Scientist: How does a small protein grip a surface that mixes charged side chains, hydrophobic patches and exposed backbone? That is the problem posed by our target, a cyclophilin TM1367-like domain-containing protein from Vibrio.

The target sequence is: MTQITIRINNIEYSATLNQTDTAQRILSSLPIKGRVRRWGDEIYFPIPLLIDECIEAKTEVEVGDLAYWPPGQAFCVFFGSTPYSHSKKPVAASPVNVFGSLLDLPNQLFDIKDNAQVEIFLA

The starting minibinder, 83 residues long, is: GKIYQVLNWEKGNFGEPEVLALKIPENLSEEERKILEEAFANIQSIMYEEREEAIEKVEEIAEQFENGEITAEEFLEEIKKLQ

Predicted structure:
């Protein structure tokens, strides 16, 4: 499995990409950089890729999931409940393409604020 | 449903398009898609660096594209001038 690094506020988080077409598109576009927004226990930012919603897209995802949200062309990192959640399970605003997962969920994730710089690159 | 590229997160919330969100045309050719992706990569660099004057111009150029006043090629050319 391919590993990538997500760097925010000089802290590096490791993740793996799955075997989906979305994951391959993202892999081929690295490095990616942006500024995140916080939405409950989720961060997201737009990336310069126009990827269609895949047939497996879903709104209920798992803690640690990386997903692409087609309406906003967003790279999403889910690490807990969102405003749409009814439990600790993350719920996206609409179906997302899950393309990977975090290897670990360190406490620093929960301190990330709006407008923080993010960089995504091959591990 | 329509697909949007969010251009400036400071003016909106997750789940709703911003006034600066760019509505993506339906039935894009492969060539048009690549042109737009290149333009979005340039915009993302501008947003990353928080270049306020350039961001304001991106907003103006994006409105022209969304309204059909310029082509995808012209959109990319105008965005690249901001670099």

Colleague: All structures and outcomes here come from computed models of the complex, with nothing measured. Each mutant makes one swap in the template, meaning the best binder design so far, and is ranked against it.

Scientist: What does F14K, in a loop, do?

Colleague: It ranks higher and becomes the template. The phenylalanine rests against target W39, whereas the lysine finds no lasting partner. The binder repositions and its Q44 meets target P48, so the benefit may be indirect.

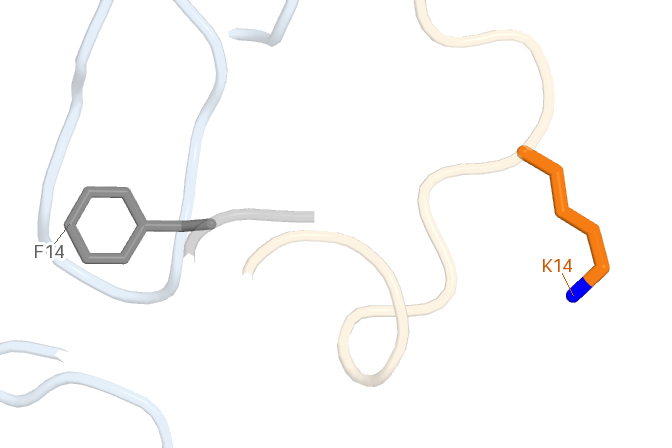
F14K with the old binder overlaid on the new pose, old side chain gray and new orange; target residues, blue in close-ups, are too distant to appear here. Throughout, dashed lines are the polar contacts of just the one model drawn; the description keeps to bonds found in a majority of the models.

Scientist: What about E37W, in the first helix?

Colleague: That mutant ranks far lower. Binder E37 forms a salt bridge with target R25, lies against P48, L49 and L50, and hydrogen bonds to the L50 backbone. Tryptophan is bulky and uncharged, and no reliable placement of the binder emerges.

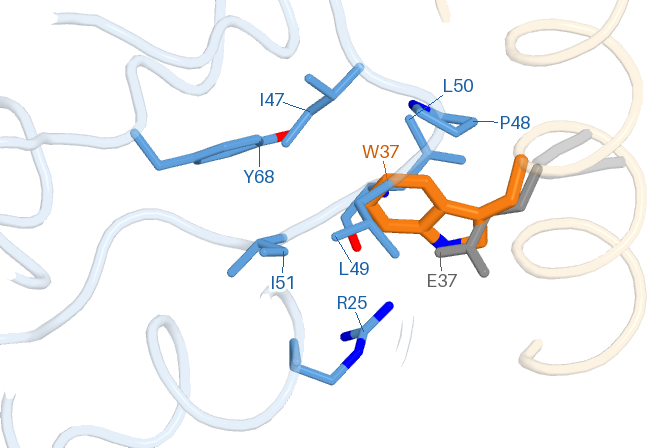
E37W overlaid on the earlier pose, with target R25, P48, L49 and L50.

Scientist: And the smaller E37V?

Colleague: It also ranks far lower, with the binding arrangement uncertain. Since large and small hydrophobic residues both do poorly, the glutamate's charge and hydrogen bonding probably matter more than size alone.

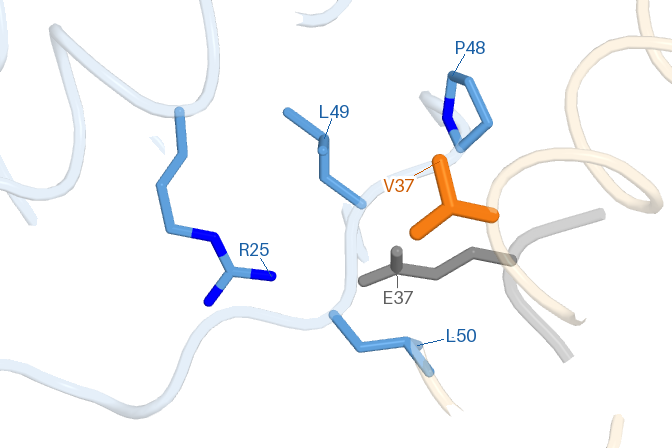
E37V beside target R25, P48, L49 and L50.

Scientist: How does E50R fare, in the loop after that helix?

Colleague: It ranks lower. Binder E50 lies along target R35, pairs with its charge and hydrogen bonds to target N115. Arginine instead brings positive charge near R35, which likely repels it. The binder moves, and its Q44 stops nestling against target K33.

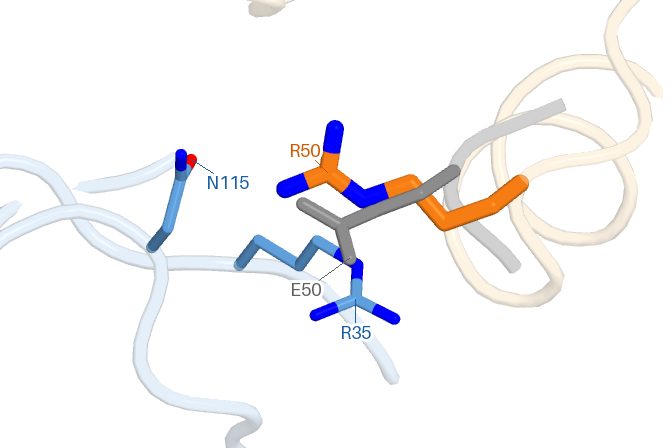
E50R with target R35 and N115.

Scientist: Back in the helix, what comes of A41K?

Colleague: This mutant ranks far higher, so the template now carries F14K and A41K. Like alanine, the lysine touches target P48, but it also reaches the backbone of target P31 to donate a hydrogen bond. The binder resettles, bringing its Q44 against target I32. Both changes plausibly contribute.

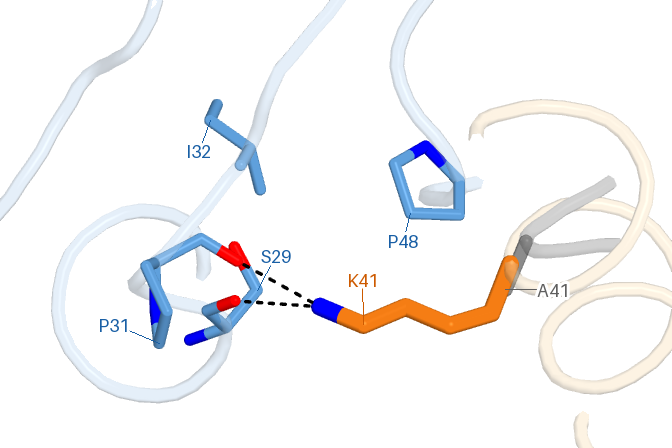
A41K among target S29, P31, I32 and P48.

Scientist: What if an acid becomes an amide, as in E50Q?

Colleague: The design ranks far lower. Glutamine keeps the contact with target R35 and the hydrogen bond to N115 but cannot form the salt bridge, which suggests the charge itself matters. Binder Q44 also loses target I32, and binder M47 loses its backbone hydrogen bond to R35.

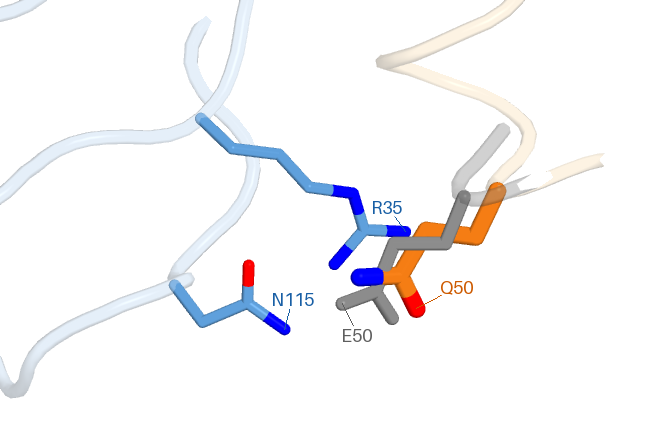
E50Q next to target R35 and N115.

Scientist: Where does the helix swap Q44K land?

Colleague: Far lower than the template. Binder Q44 fits among target I32, K33 and P48 and hydrogen bonds to the K33 backbone. Lysine yields no trustworthy model of the complex. A neutral amide can both donate and accept hydrogen bonds, which may suit this backbone edge better.

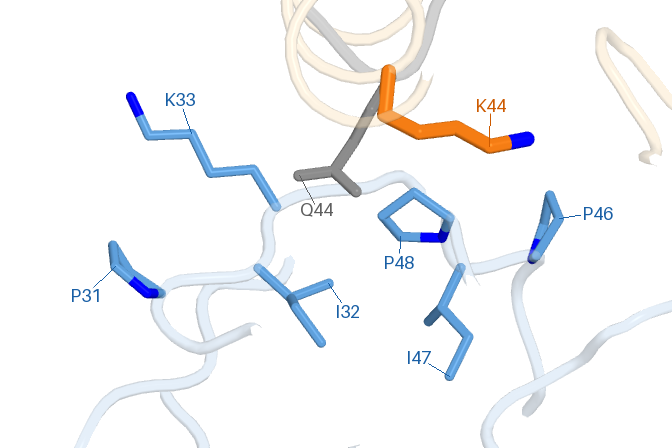
Q44K with target I32, K33, P46 and P48.

Scientist: And Y48D, a turn further along?

Colleague: It ranks far lower too. Binder Y48 spreads across target K33, G34, Q117 and E119, hydrogen bonding to E119 and, through its own backbone, to R35 and Q117. With aspartate the binder's placement is unresolved, perhaps because a short acid cannot cover that surface.

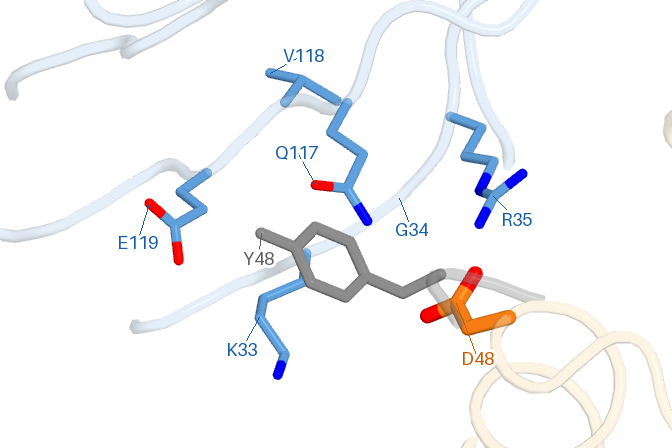
Y48D facing target K33, G34, R35, Q117 and E119.

Scientist: What happens with the loop swap P17N?

Colleague: The mutant ranks lower. In this template, binder P17 nestles among target W39, Y44, W69 and A93, a largely aromatic patch that should suit its nonpolar ring. Asparagine holds no contact there. The binder shifts, losing backbone hydrogen bonds from its G15 to target W39 and its E18 to target Y44.

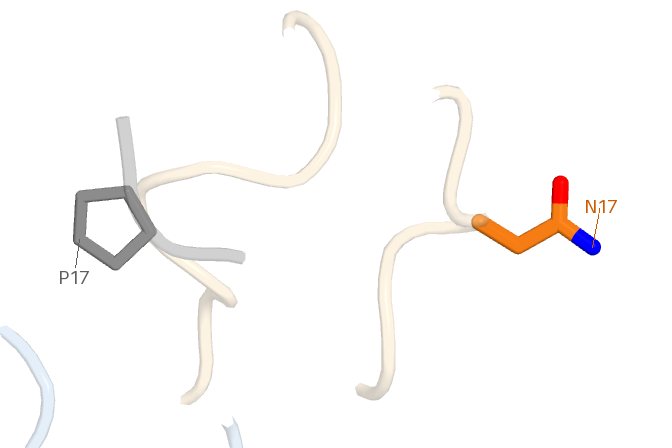
P17N with the old binder superposed on the new pose and no target residue near enough to show.

Scientist: How about L20F, in the same loop?

Colleague: That one ranks lower. The leucine only grazes target P46, and the larger ring makes no stable contact. Binder G15 and M47 lose their backbone hydrogen bonds, and binder Q44 parts from target I32. The local contacts don't explain these distant losses.

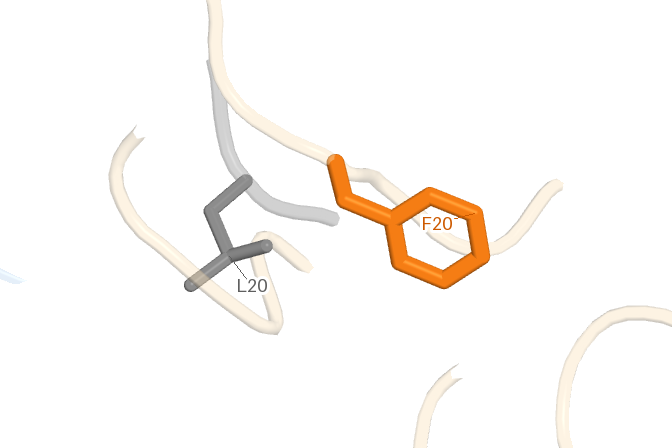
L20F with the old binder overlaid on the new pose and no target residue in range.

Scientist: Near the amino terminus, what does Q5L do?

Colleague: It ranks far lower. Q5 has no persistent contact in this template. With leucine the binder reorients, bonding that backbone to target Q73 and setting its I3 and V6 against target L50 and G72. Meanwhile binder Q44 loses target I32, and M47 and Y48 lose backbone bonds to target R35 and Q117. The helix losses apparently outweigh the gains.

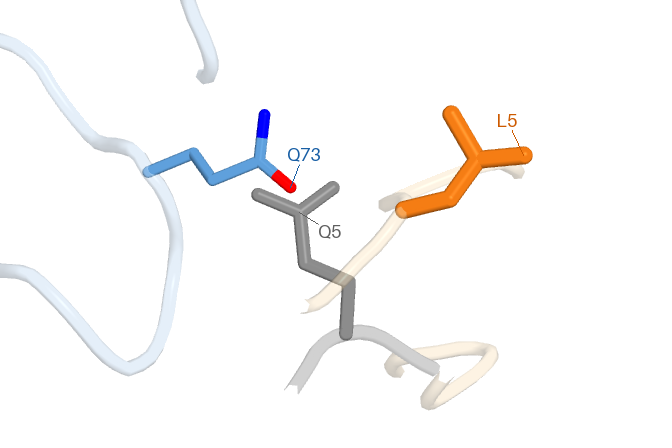
Q5L near target Q73, with the old binder overlaid on the new pose.

Scientist: How does Q44R compare with the template?

Colleague: It ranks far lower, without a dependable docked arrangement. As with lysine, a long, positive side chain seems a poor substitute for the amide that fits beside target I32 and bonds to the K33 backbone.

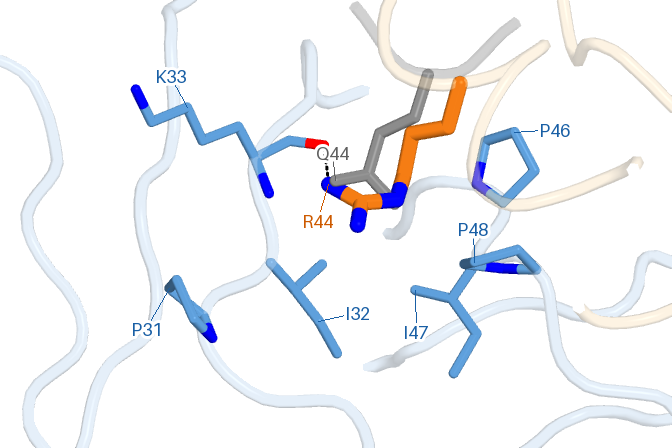
Q44R amid target I32, K33, P46 and P48.

Scientist: What about E18Y, in the loop before the helix?

Colleague: This swap ranks far lower. Binder E18 makes a salt bridge to target R37 and a backbone hydrogen bond to Y44, and tyrosine keeps neither. The binder slides, its G15 releasing target W39 and its P17 leaving W39 and Y44. New hydrogen bonds from binder Q5 to target Q73 and binder Y48 to target Q117 don't appear to compensate.

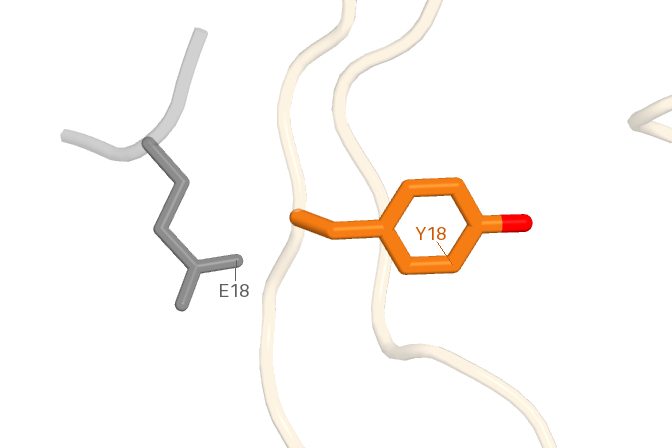
E18Y with the old binder superposed on the new pose and no target residue close by.

Scientist: And E50Y?

Colleague: Far lower again. Tyrosine gives up the glutamate's hold on target R35 and N115. In the altered pose, binder Q44 bonds to the backbone of target P46, but binder G15 and P17 lose contacts in the aromatic patch. Every replacement for E50 removes its negative charge, the likely common cause.

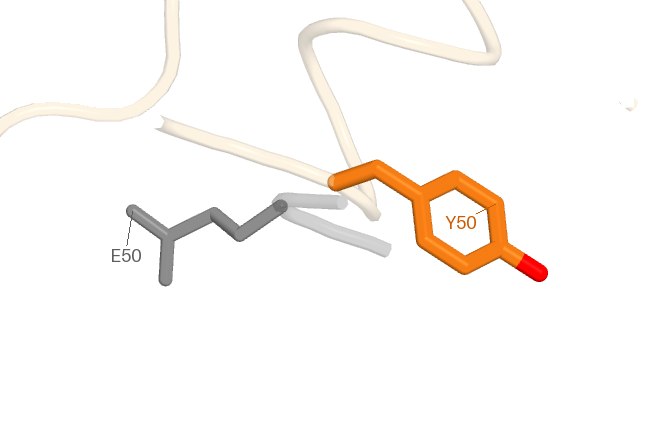
E50Y with the old binder overlaid on the new pose and no target residue nearby.

Scientist: What does Y48Q give?

Colleague: A mutant that ranks far lower. Glutamine can hydrogen bond, yet it retains none of the tyrosine's partners. The binder is displaced, and although its W9 meets target P46, its Q44 loses target I32 and K33. The ring may help seat this stretch of helix.

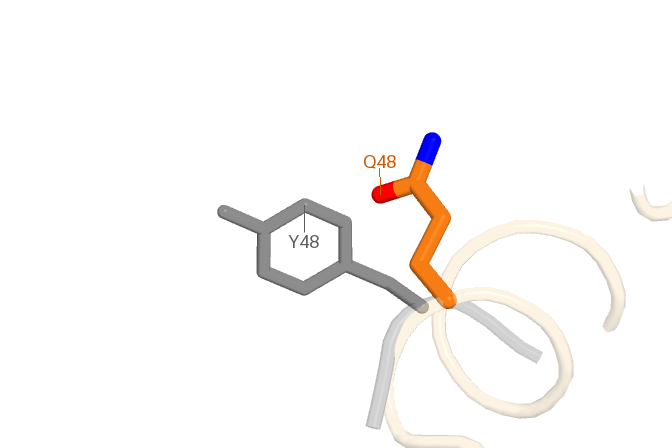
Y48Q with the old binder superposed on the new pose and no target residue within reach.

Scientist: In the middle of the helix, how does F40M do?

Colleague: It ranks higher and joins F14K and A41K in the template. Methionine preserves the phenylalanine's contacts with target P48 and L50 and adds Q73. Its flexible, nonpolar chain may follow this surface better than a rigid ring.

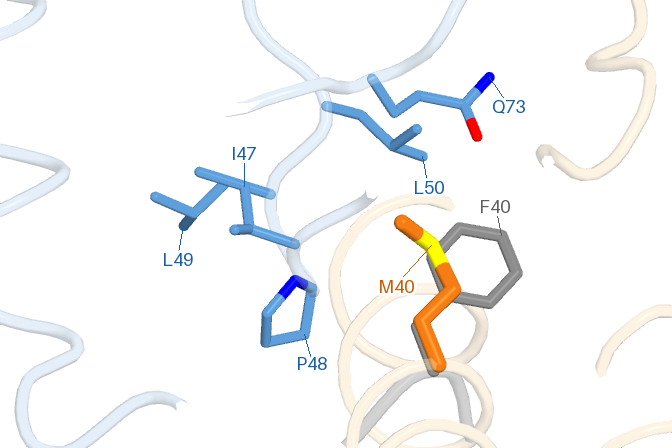
F40M against target P48, L50 and Q73.

Scientist: On that template, what about Y48L?

Colleague: It ranks lower. Leucine still covers target K33 and G34 but loses the links to R35, Q117 and E119. Binder Q44 and M47 shed contacts too. Hydrophobic bulk seems to do only part of the tyrosine's job.

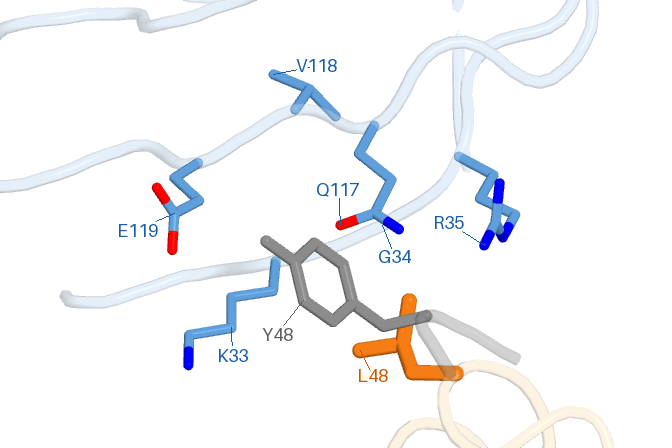
Y48L with target K33, G34, R35, Q117 and E119.

Scientist: And Y48K?

Colleague: That mutant ranks far lower. The tyrosine's network gives way to a positive charge near target K33, probably a repulsive pairing. As the binder moves, its L20 leaves target P46, its Q44 no longer rests on K33, and its M47 loses the bond to target R35.

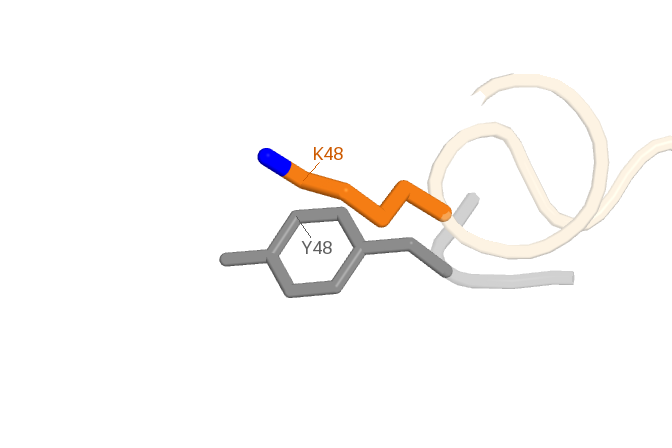
Y48K with the old binder overlaid on the new pose and no target residue close enough to draw.

Scientist: Where does Y48N rank?

Colleague: Lower than the template. Asparagine merely brushes target K33. Binder V19 loses target W69, while binder Q44 and M47 loosen from target K33 and R35. Losing the ring's broad coverage is again the likely cost, though the contacts don't explain why the drop is milder than for glutamine on the earlier template.

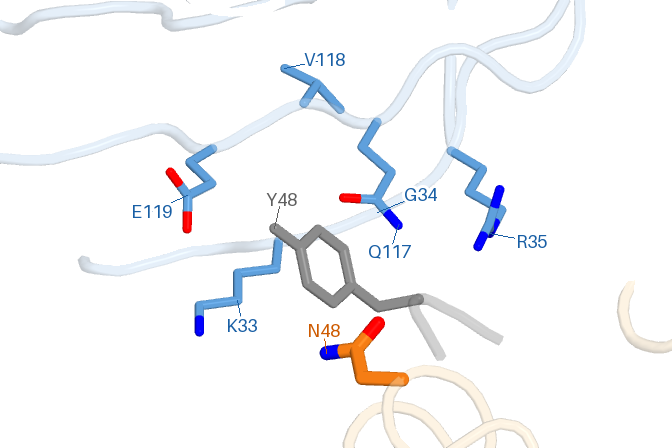
Y48N beside target K33, G34, R35, Q117 and E119.

Scientist: Which design is best overall?

Colleague: The one carrying F14K, A41K and F40M. It ranks far higher than the start, and its interface is predicted with confidence.

Its sequence is: GKIYQVLNWEKGNKGEPEVLALKIPENLSEEERKILEEAMKNIQSIMYEEREEAIEKVEEIAEQFENGEITAEEFLEEIKKLQ

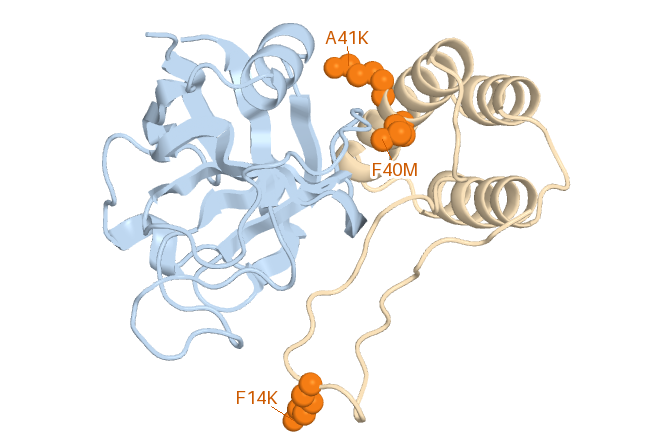
The final complex, target pale blue and binder pale orange, with the F14K, F40M and A41K side chains as orange spheres.

Scientist: So what does this target want from a binder?

Colleague: The predictions favor acids facing its arginines: binder E18 at target R37, E37 at R25 and E50 at R35. Along the binder helix, they favor flexible, nonpolar M40 over target P48 and L50, the neutral amide of Q44 at the target K33 backbone, and the tyrosine at 48 spanning target K33 and E119. Lysine is preferred to alanine at binder 41, though in the final model it retains only the contact with target P48.

In the binder loop, they favor P17 in the target's aromatic patch, leucine over phenylalanine at 20, and lysine over phenylalanine at 14. They argue against removing those acids, putting positive charge at binder 44, 48 or 50, replacing Y48 with a smaller residue, or gaining contacts near the amino terminus at the expense of the helix.